# An antibody Fv against a bacterial multi-ubiquitin domain-containing protein

The target is a bacterial multi-ubiquitin domain-containing protein, possibly represented here by a single domain.

Target sequence: MTIEVDRASAGAPYLAAGQQREIHFRVDGEPCETEHRELTPNQIIKEFGRKDPATHYLVQIEEGHERVSYKDKGNDPIELHDGDSFQVISTGPMPVS

Starting Fv: VH: EVKLQESGGGLVQPGGSMKLSCVASGFTFSSHLMSWVRQSPEKGLEWVAEILSKKKNYATHYAESVKGKFIISRDDSKSRLYLQMNSLRAEDTGIYYCVLDGEGTGLFGYWGQGTSVTVSS VL: DIQLTQSPAFMAASPGEKVTITCSVSSSIEDAGLHWYQQKSETSPKPWIYGASNLESGVPVRFSGSGSGTSYSLTISSMEAEDAATYYCQQDESYPLTFGGGTKLEIK

The two are predicted to dock like this:
Amino acid sequence: MTIEVDRASAGAPYLAAGQQREIHFRVDGEPCETEHRELTPNQIIKEFGRKDPATHYLVQIEEGHERVSYKDKGNDPIELHDGDSFQVISTGPMPVS
Amino acid sequence: EVKLQESGGGLVQPGGSMKLSCVASGFTFSSHLMSWVRQSPEKGLEWVAEILSKKKNYATHYAESVKGKFIISRDDSKSRLYLQMNSLRAEDTGIYYCVLDGEGTGLFGYWGQGTSVTVSS
Amino acid sequence: DIQLTQSPAFMAASPGEKVTITCSVSSSIEDAGLHWYQQKSETSPKPWIYGASNLESGVPVRFSGSGSGTSYSLTISSMEAEDAATYYCQQDESYPLTFGGGTKLEIK
């Protein structure tokens, strides 16, 4: 492990410097990282959002307040890039518990 | 720590011009969308303009009330955001905030303390 | 333009009371595009709730957000003196980005 500062909020000096083995992104504002170049929305919801893909869908936040909805596309792989940001949105009635 | 510090406000006569500046630190300025939001007692909070990062070719968007009058710009080498305000009217009076959006949330995450603009004859 | 109408414009609540503030949206929007801010006197607004229901870091769990489409709410389950502030809703679904008129909440 050579870099301890890869989680600086913004402005980490090494985000573009070399070929990083991990991709850094956000889910519901929380910093996340993965070695996978592609994940499905359902994988992101479950593994990083810690929510149930059966009752949630993924939205990607694009710069400029644009959104890419992955509703009904939960099993379609998407390519991940450093700085990608996602939100996990409920699709229906929440479980009581 | 993210810091945003506005300057350049003050008193100006109707029809006049003013340029606001915001100095940013604590993040990679060149990688982020930056915005101006203003606040007045009469209109409350009002989004004014935004300018996207270099990755998005510095695209800009403006509120209709300021389109053609205000010019948002940035200097990534100095970590500065600007708002050139022309043809000022009384309804442009307010506190102007420099804003960095919240990562991964789609809301205005970090706000400066604001600079006051008063348009009065 | 999407207009946001907050109700009530002003209210006071005793410690321990439940508080509900509403934000009516002139046309239906996705939850992901509805946000809340808290502003105290002489300070700039602070992000409070994003995507209708997600609390910002450091926001007490007595706060919650709910709603969909054209009707959204911010709820405080048990009012505390520190919750006295003005609360604004905001949409970023379509340009121009717009805010509600604010709800000023005071402690009795």

The site spans the target's strand residues from Y57 to S69, including the turn at E63 and G64, a strand running from S85 to S90, and a patch around R26 and D28. Antibody residues are labelled heavy or light and numbered sequentially along each chain; unlabelled residues belong to the target. All structures and binding effects described here are computed, not measured. Each variant is built on and compared with the working design, the best one up to that point.

## Heavy S53I and T105D

This pair is expected to reduce affinity. Heavy S53 originally hydrogen-bonds to E63 through both side chain and backbone, and the heavy T105 backbone bonds to Q87. Isoleucine removes the serine's hydroxyl, while aspartate adds charge. Either might hurt, but the variant cannot be placed reliably on the target.

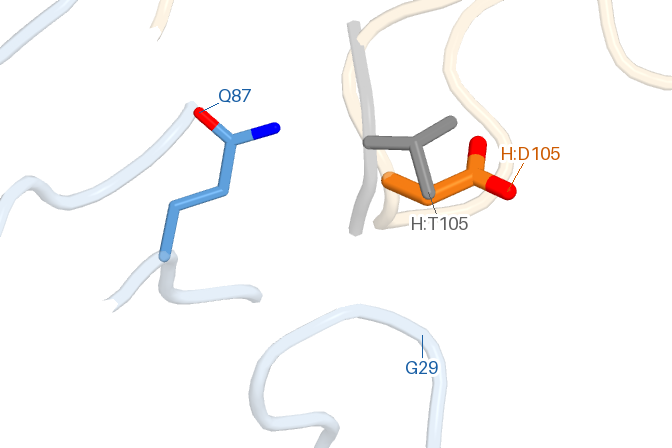
Heavy T105D near G29 and Q87, with the old side chain gray, the new one orange and target residues blue. Each close-up shows one of several predicted models, with close polar atoms joined by dashes; only those that persist from model to model count as bonds in the text.

## Light E30M

Methionine here is predicted to reduce affinity. Light E30 has no stable target contact in the starting design, and the variant's binding geometry is uncertain, so contacts offer no explanation.

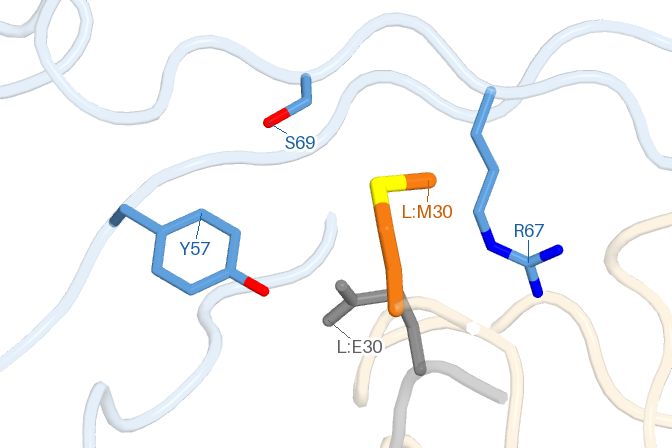
Light E30M with Y57, R67 and S69.

## Heavy S53N and G104I

Reduced affinity is expected from these mutations. Asparagine may not reproduce the short hydroxyl bond from heavy S53 to E63. Heavy G104 skims R26, D28, I61 and Q87, where a branched isoleucine might not fit. Without a dependable model of the complex, both ideas remain conjecture.

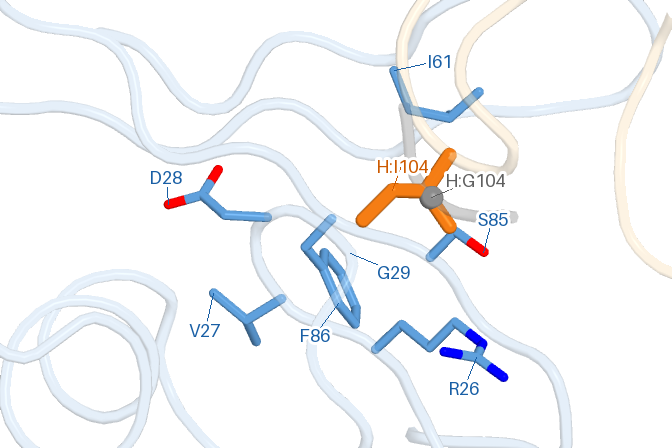
Heavy G104I among R26, D28, I61 and S85.

## Light G33R and L97F

Together these are expected to reduce affinity. Light G33 grazes R67, so arginine could bring like charges together. Light L97 rests against H65, which a phenylalanine might crowd. The variant's placement is too uncertain to check either possibility.

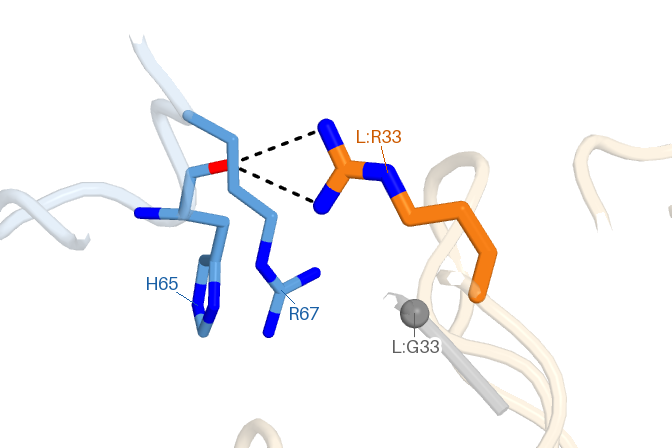
Light G33R near H65 and R67.

## Heavy S31A and D101Y

This variant is expected to enhance affinity and becomes the working design. Heavy D101 makes no lasting contact, whereas tyrosine lies against I61 and H65. H65 also gains packing from heavy E50 and a hydrogen bond from light D92. Heavy 31 stays clear of the target, so the ring covering an aliphatic side chain and an imidazole is the likelier contributor, though it is not tested alone.

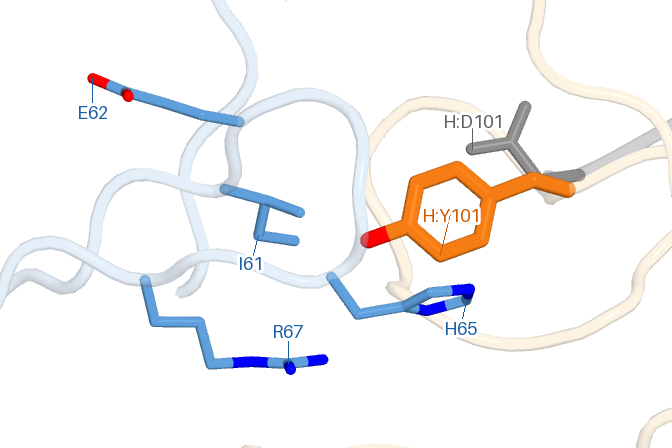
Heavy D101Y with I61, E62, H65 and R67.

## Light E30D and G33S

The prediction for this pair is reduced affinity. The shorter aspartate hydrogen-bonds to Y57, which light E30 only brushes, and light S33 remains as marginal to R67 as the glycine. The contacts do not account for the decline.

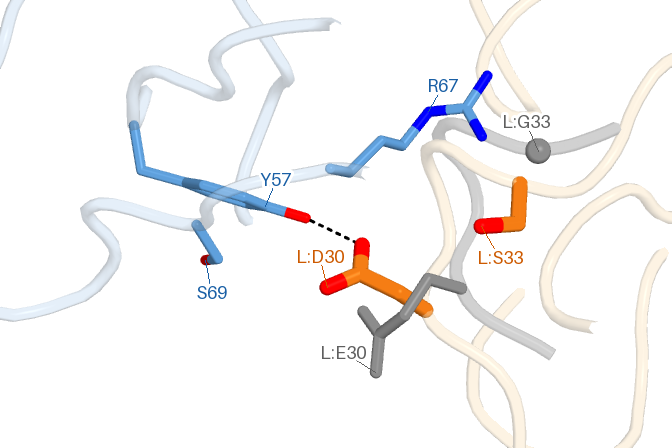
Light E30D and G33S with Y57, R67 and S69.

## Light Y50K and N54V

These mutations are expected to reduce affinity. Light Y50 packs against D28 and hydrogen-bonds to it; lysine keeps the packing but bonds to the D28 backbone. Light N54 skirts V88 and I89, and valine skirts only V88. Heavy Y101 loses I61, and light D92 loses its bond to H65, so the cost may lie partly away from the mutated positions.

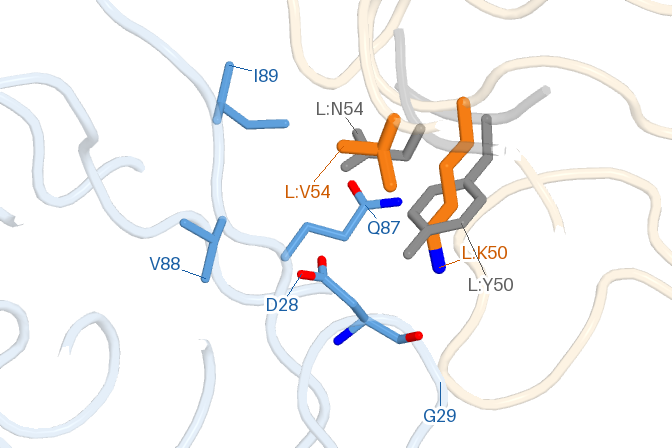
Light Y50K and N54V with D28, Q87, V88 and I89.

## Heavy G102S and E103F

Enhanced affinity is expected, and both mutations are carried forward. Heavy 103 gives up a salt bridge with R26 and lays its new ring against E63, while light E30 now packs against Y57 and hydrogen-bonds to it. Heavy 102 has no persistent contact before or after, although serine could stiffen CDR-H3. The salt bridge appears dispensable, but the gain cannot be assigned to either mutation.

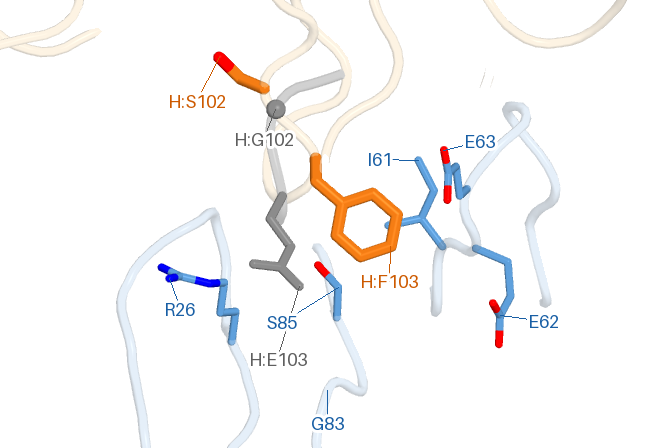
Heavy G102S and E103F with R26, I61, E63 and S85.

## Light Y50K

On its own, this mutation is expected to reduce affinity. Lysine replaces the tyrosine's packing on D28 with a salt bridge, but the Fv shifts. Heavy Y101 and the heavy G106 backbone gain hydrogen bonds to R67, while the light A32 backbone loses its own and light E30 leaves Y57. The new charge pair apparently does not repay the disruption of CDR-L1.

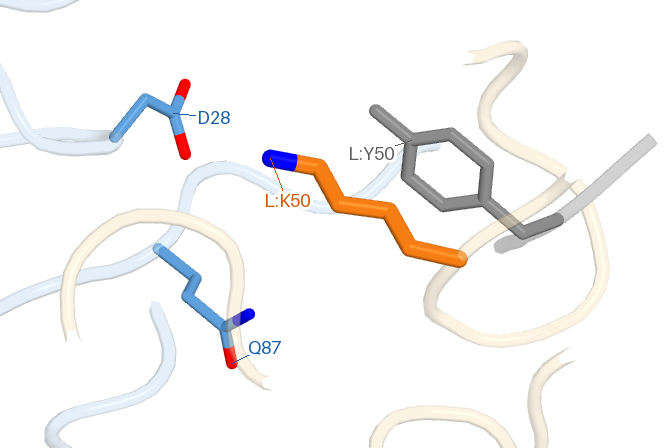
Light Y50K beside D28 and Q87.

## Heavy L33W and light G51D

This combination is expected to reduce affinity sharply. Heavy L33 packs against E63, and tryptophan extends over G64 and H65 too. Light 51 goes from grazing I89 to grazing Q87. The Fv repositions, gaining contacts that include a heavy K56 salt bridge with E62, but losing the heavy T105 bond to Q87 and the packing of heavy E50 on H65 and light E30 on Y57. Added bulk at either position may displace it.

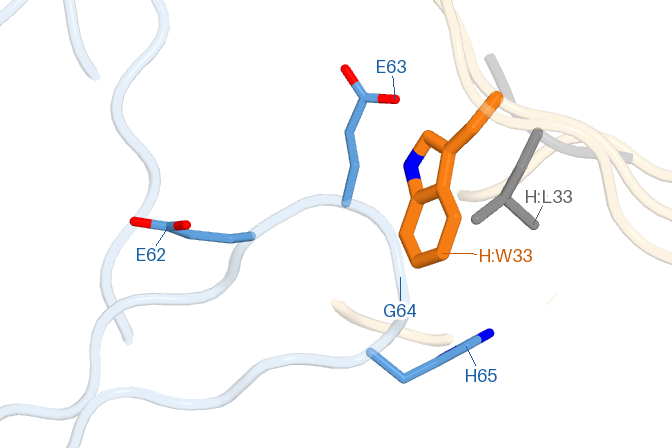
Heavy L33W with E62, E63, G64 and H65.

## Light E93D

Shortening this acid is expected to enhance affinity, and the working design adopts it. Both glutamate and aspartate sit at the fringe of H65 and R67, so contacts do not explain the gain. Aspartate keeps a negative charge near the arginine on a less flexible side chain, which might help.

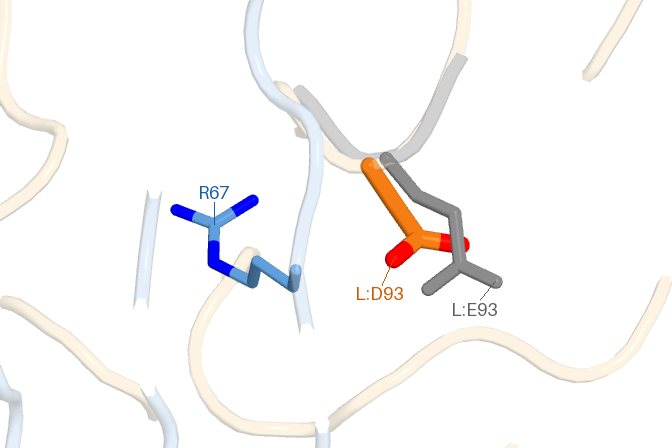
Light E93D near R67.

## Light G51H

A large reduction in affinity is predicted. Light G51 only brushes I89, whereas histidine presses against Q87. Backbone-mediated bonds appear from heavy L33 to E63 and from light Y95 to G64, but heavy E50 loses its packing on H65, heavy F103 its packing on E63, and light E30 its bond to Y57. With the earlier aspartate variant, this suggests that light 51 accommodates larger residues poorly.

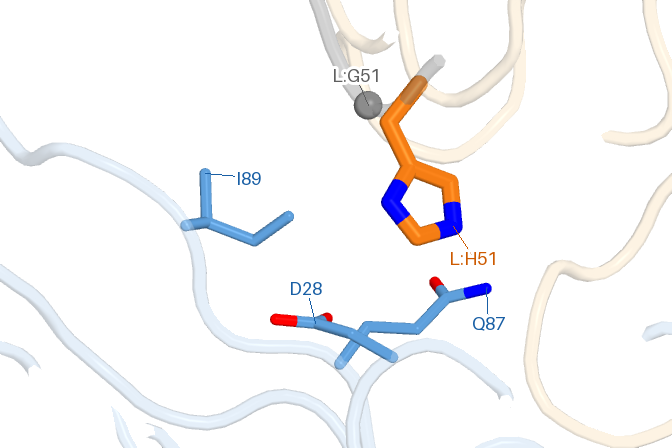
Light G51H with D28, Q87 and I89.

## Heavy L33E and Y101M

These mutations are expected to reduce affinity greatly. Glutamate keeps the leucine's packing on E63 and bonds to the G64 backbone, but puts a negative charge beside E63. Methionine hardly reaches H65, giving up the tyrosine's hydrogen bond there and its packing on I61 and H65. Heavy F103 also loses E63, and light E30 its packing on Y57. Repulsion and the missing ring are both plausible causes.

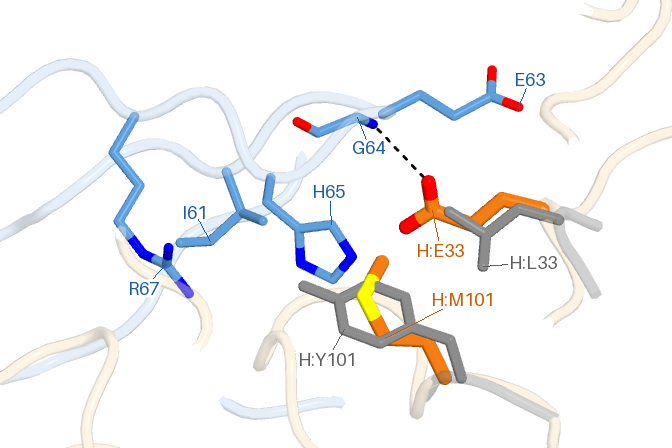
Heavy L33E and Y101M with I61, E63, G64 and H65.

## Heavy S102G and light E56A

Affinity is expected to be much reduced. Neither position holds a target contact before or after. Heavy L33 gains a backbone bond to E63, but heavy F103 slips off that residue and light S66 leaves P95. Restoring glycine may loosen CDR-H3, although the light mutation could also be responsible.

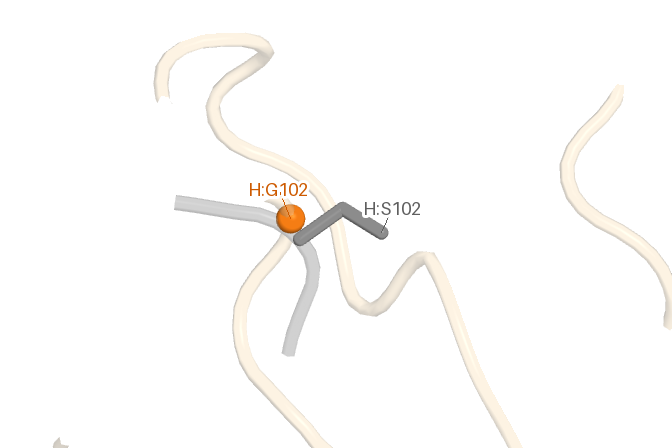
Heavy S102G, with no target residue close enough to draw.

## Heavy F103Y and light Y50V

This pair is expected to enhance affinity and enters the working design. Heavy F103 lies against I61, E62, E63 and S85; tyrosine packs against R26 instead, where an aromatic ring suits the flat guanidinium group. Valine at light 50 gives up the packing on D28, and light S66 loses P95. The shorter contact list does not readily explain the gain, and neither mutation is isolated, but a ring at light 50 appears unnecessary in this combination.

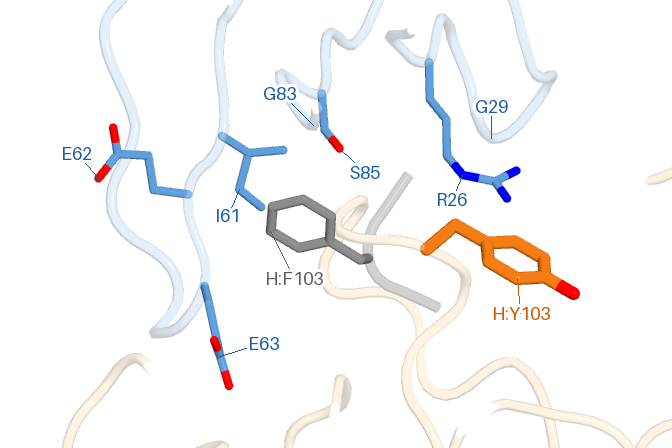
Heavy F103Y with R26, I61, E63 and S85.

## Light D31L and Y95N

A steep reduction in affinity is expected. Light Y95 covers G64 and H65, whereas the smaller asparagine only grazes G64. Leucine loses the faint contacts of light D31 with Y57, I89 and S90. The Fv moves, separating light E30 from Y57 and light A32 from V59. Either the lost ring or the altered CDR-L1 could drive this.

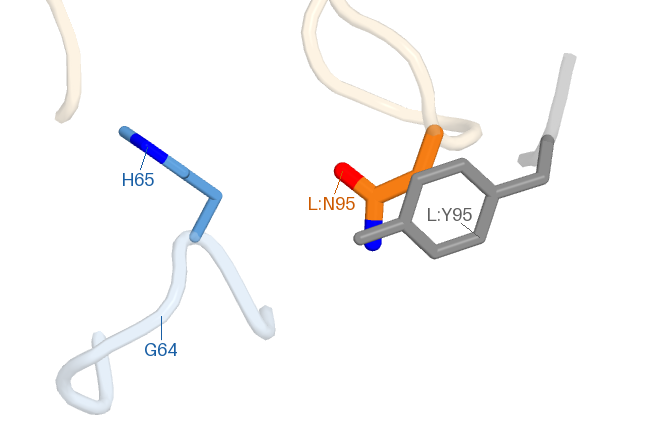
Light Y95N beside G64 and H65.

## Light A32F

This single mutation is expected to reduce affinity severely. Light A32 nestles against V59 and I89, with backbone hydrogen bonds to R67 and Q87. Phenylalanine replaces all this with packing on R67. The Fv shifts, light E30 loses Y57, and heavy L52 loses G64. The ring is probably too large for a spot where alanine lets the backbone approach closely.

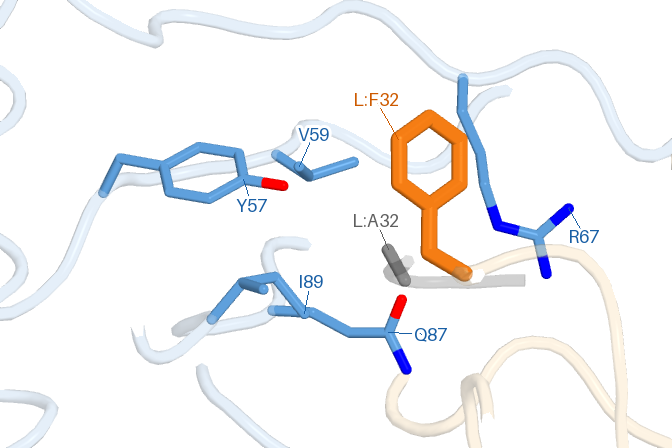
Light A32F with V59, R67, Q87 and I89.

## The final design

The best design overall carries heavy S31A, D101Y, G102S and E103Y with light Y50V and E93D. Its predicted affinity is far better than the starting design's, and its interface is modelled with confidence.

Final Fv: VH: EVKLQESGGGLVQPGGSMKLSCVASGFTFSAHLMSWVRQSPEKGLEWVAEILSKKKNYATHYAESVKGKFIISRDDSKSRLYLQMNSLRAEDTGIYYCVLYSYGTGLFGYWGQGTSVTVSS VL: DIQLTQSPAFMAASPGEKVTITCSVSSSIEDAGLHWYQQKSETSPKPWIVGASNLESGVPVRFSGSGSGTSYSLTISSMEAEDAATYYCQQDDSYPLTFGGGTKLEIK

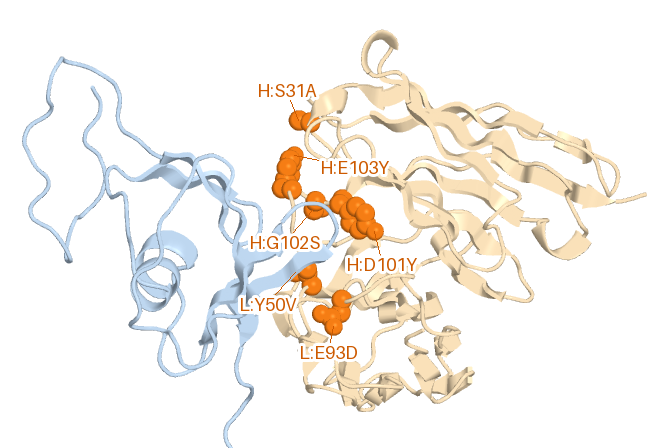
The final complex, with the target pale blue, the Fv pale orange and side chains that differ from the start as orange spheres.

## What the target wants

The predictions favor surrounding H65 with tyrosines at heavy 101 and light 95, leucine at light 97, and hydrogen-bonding acids at heavy 50 and light 92. Light D92 also forms a salt bridge with R67, and aspartate is preferred to glutamate at neighbouring light 93.

At the E62–G64 turn, the favored design offers nonpolar packing from heavy L33 and L52, a hydroxyl from heavy S53 and a positive charge from heavy K56. CDR-H3 carries serine at heavy 102 and an aromatic at heavy 103, while the heavy T105 backbone bonds to R67 and Q87.

Along the strands, the predictions favor small residues: alanine at light 32 against V59 and I89, and glycine at light 51. Light E30 engages Y57, a contact that weakens or disappears in many poorer variants.

The clearest things to avoid are bulk at light 32 or 51 and lysine at light 50. Paired mutations also argue, less firmly, against an acid or tryptophan at heavy 33 and against removing the rings around H65. A new salt bridge or hydrogen bond does not by itself improve predicted affinity, particularly when it comes at the expense of established contacts.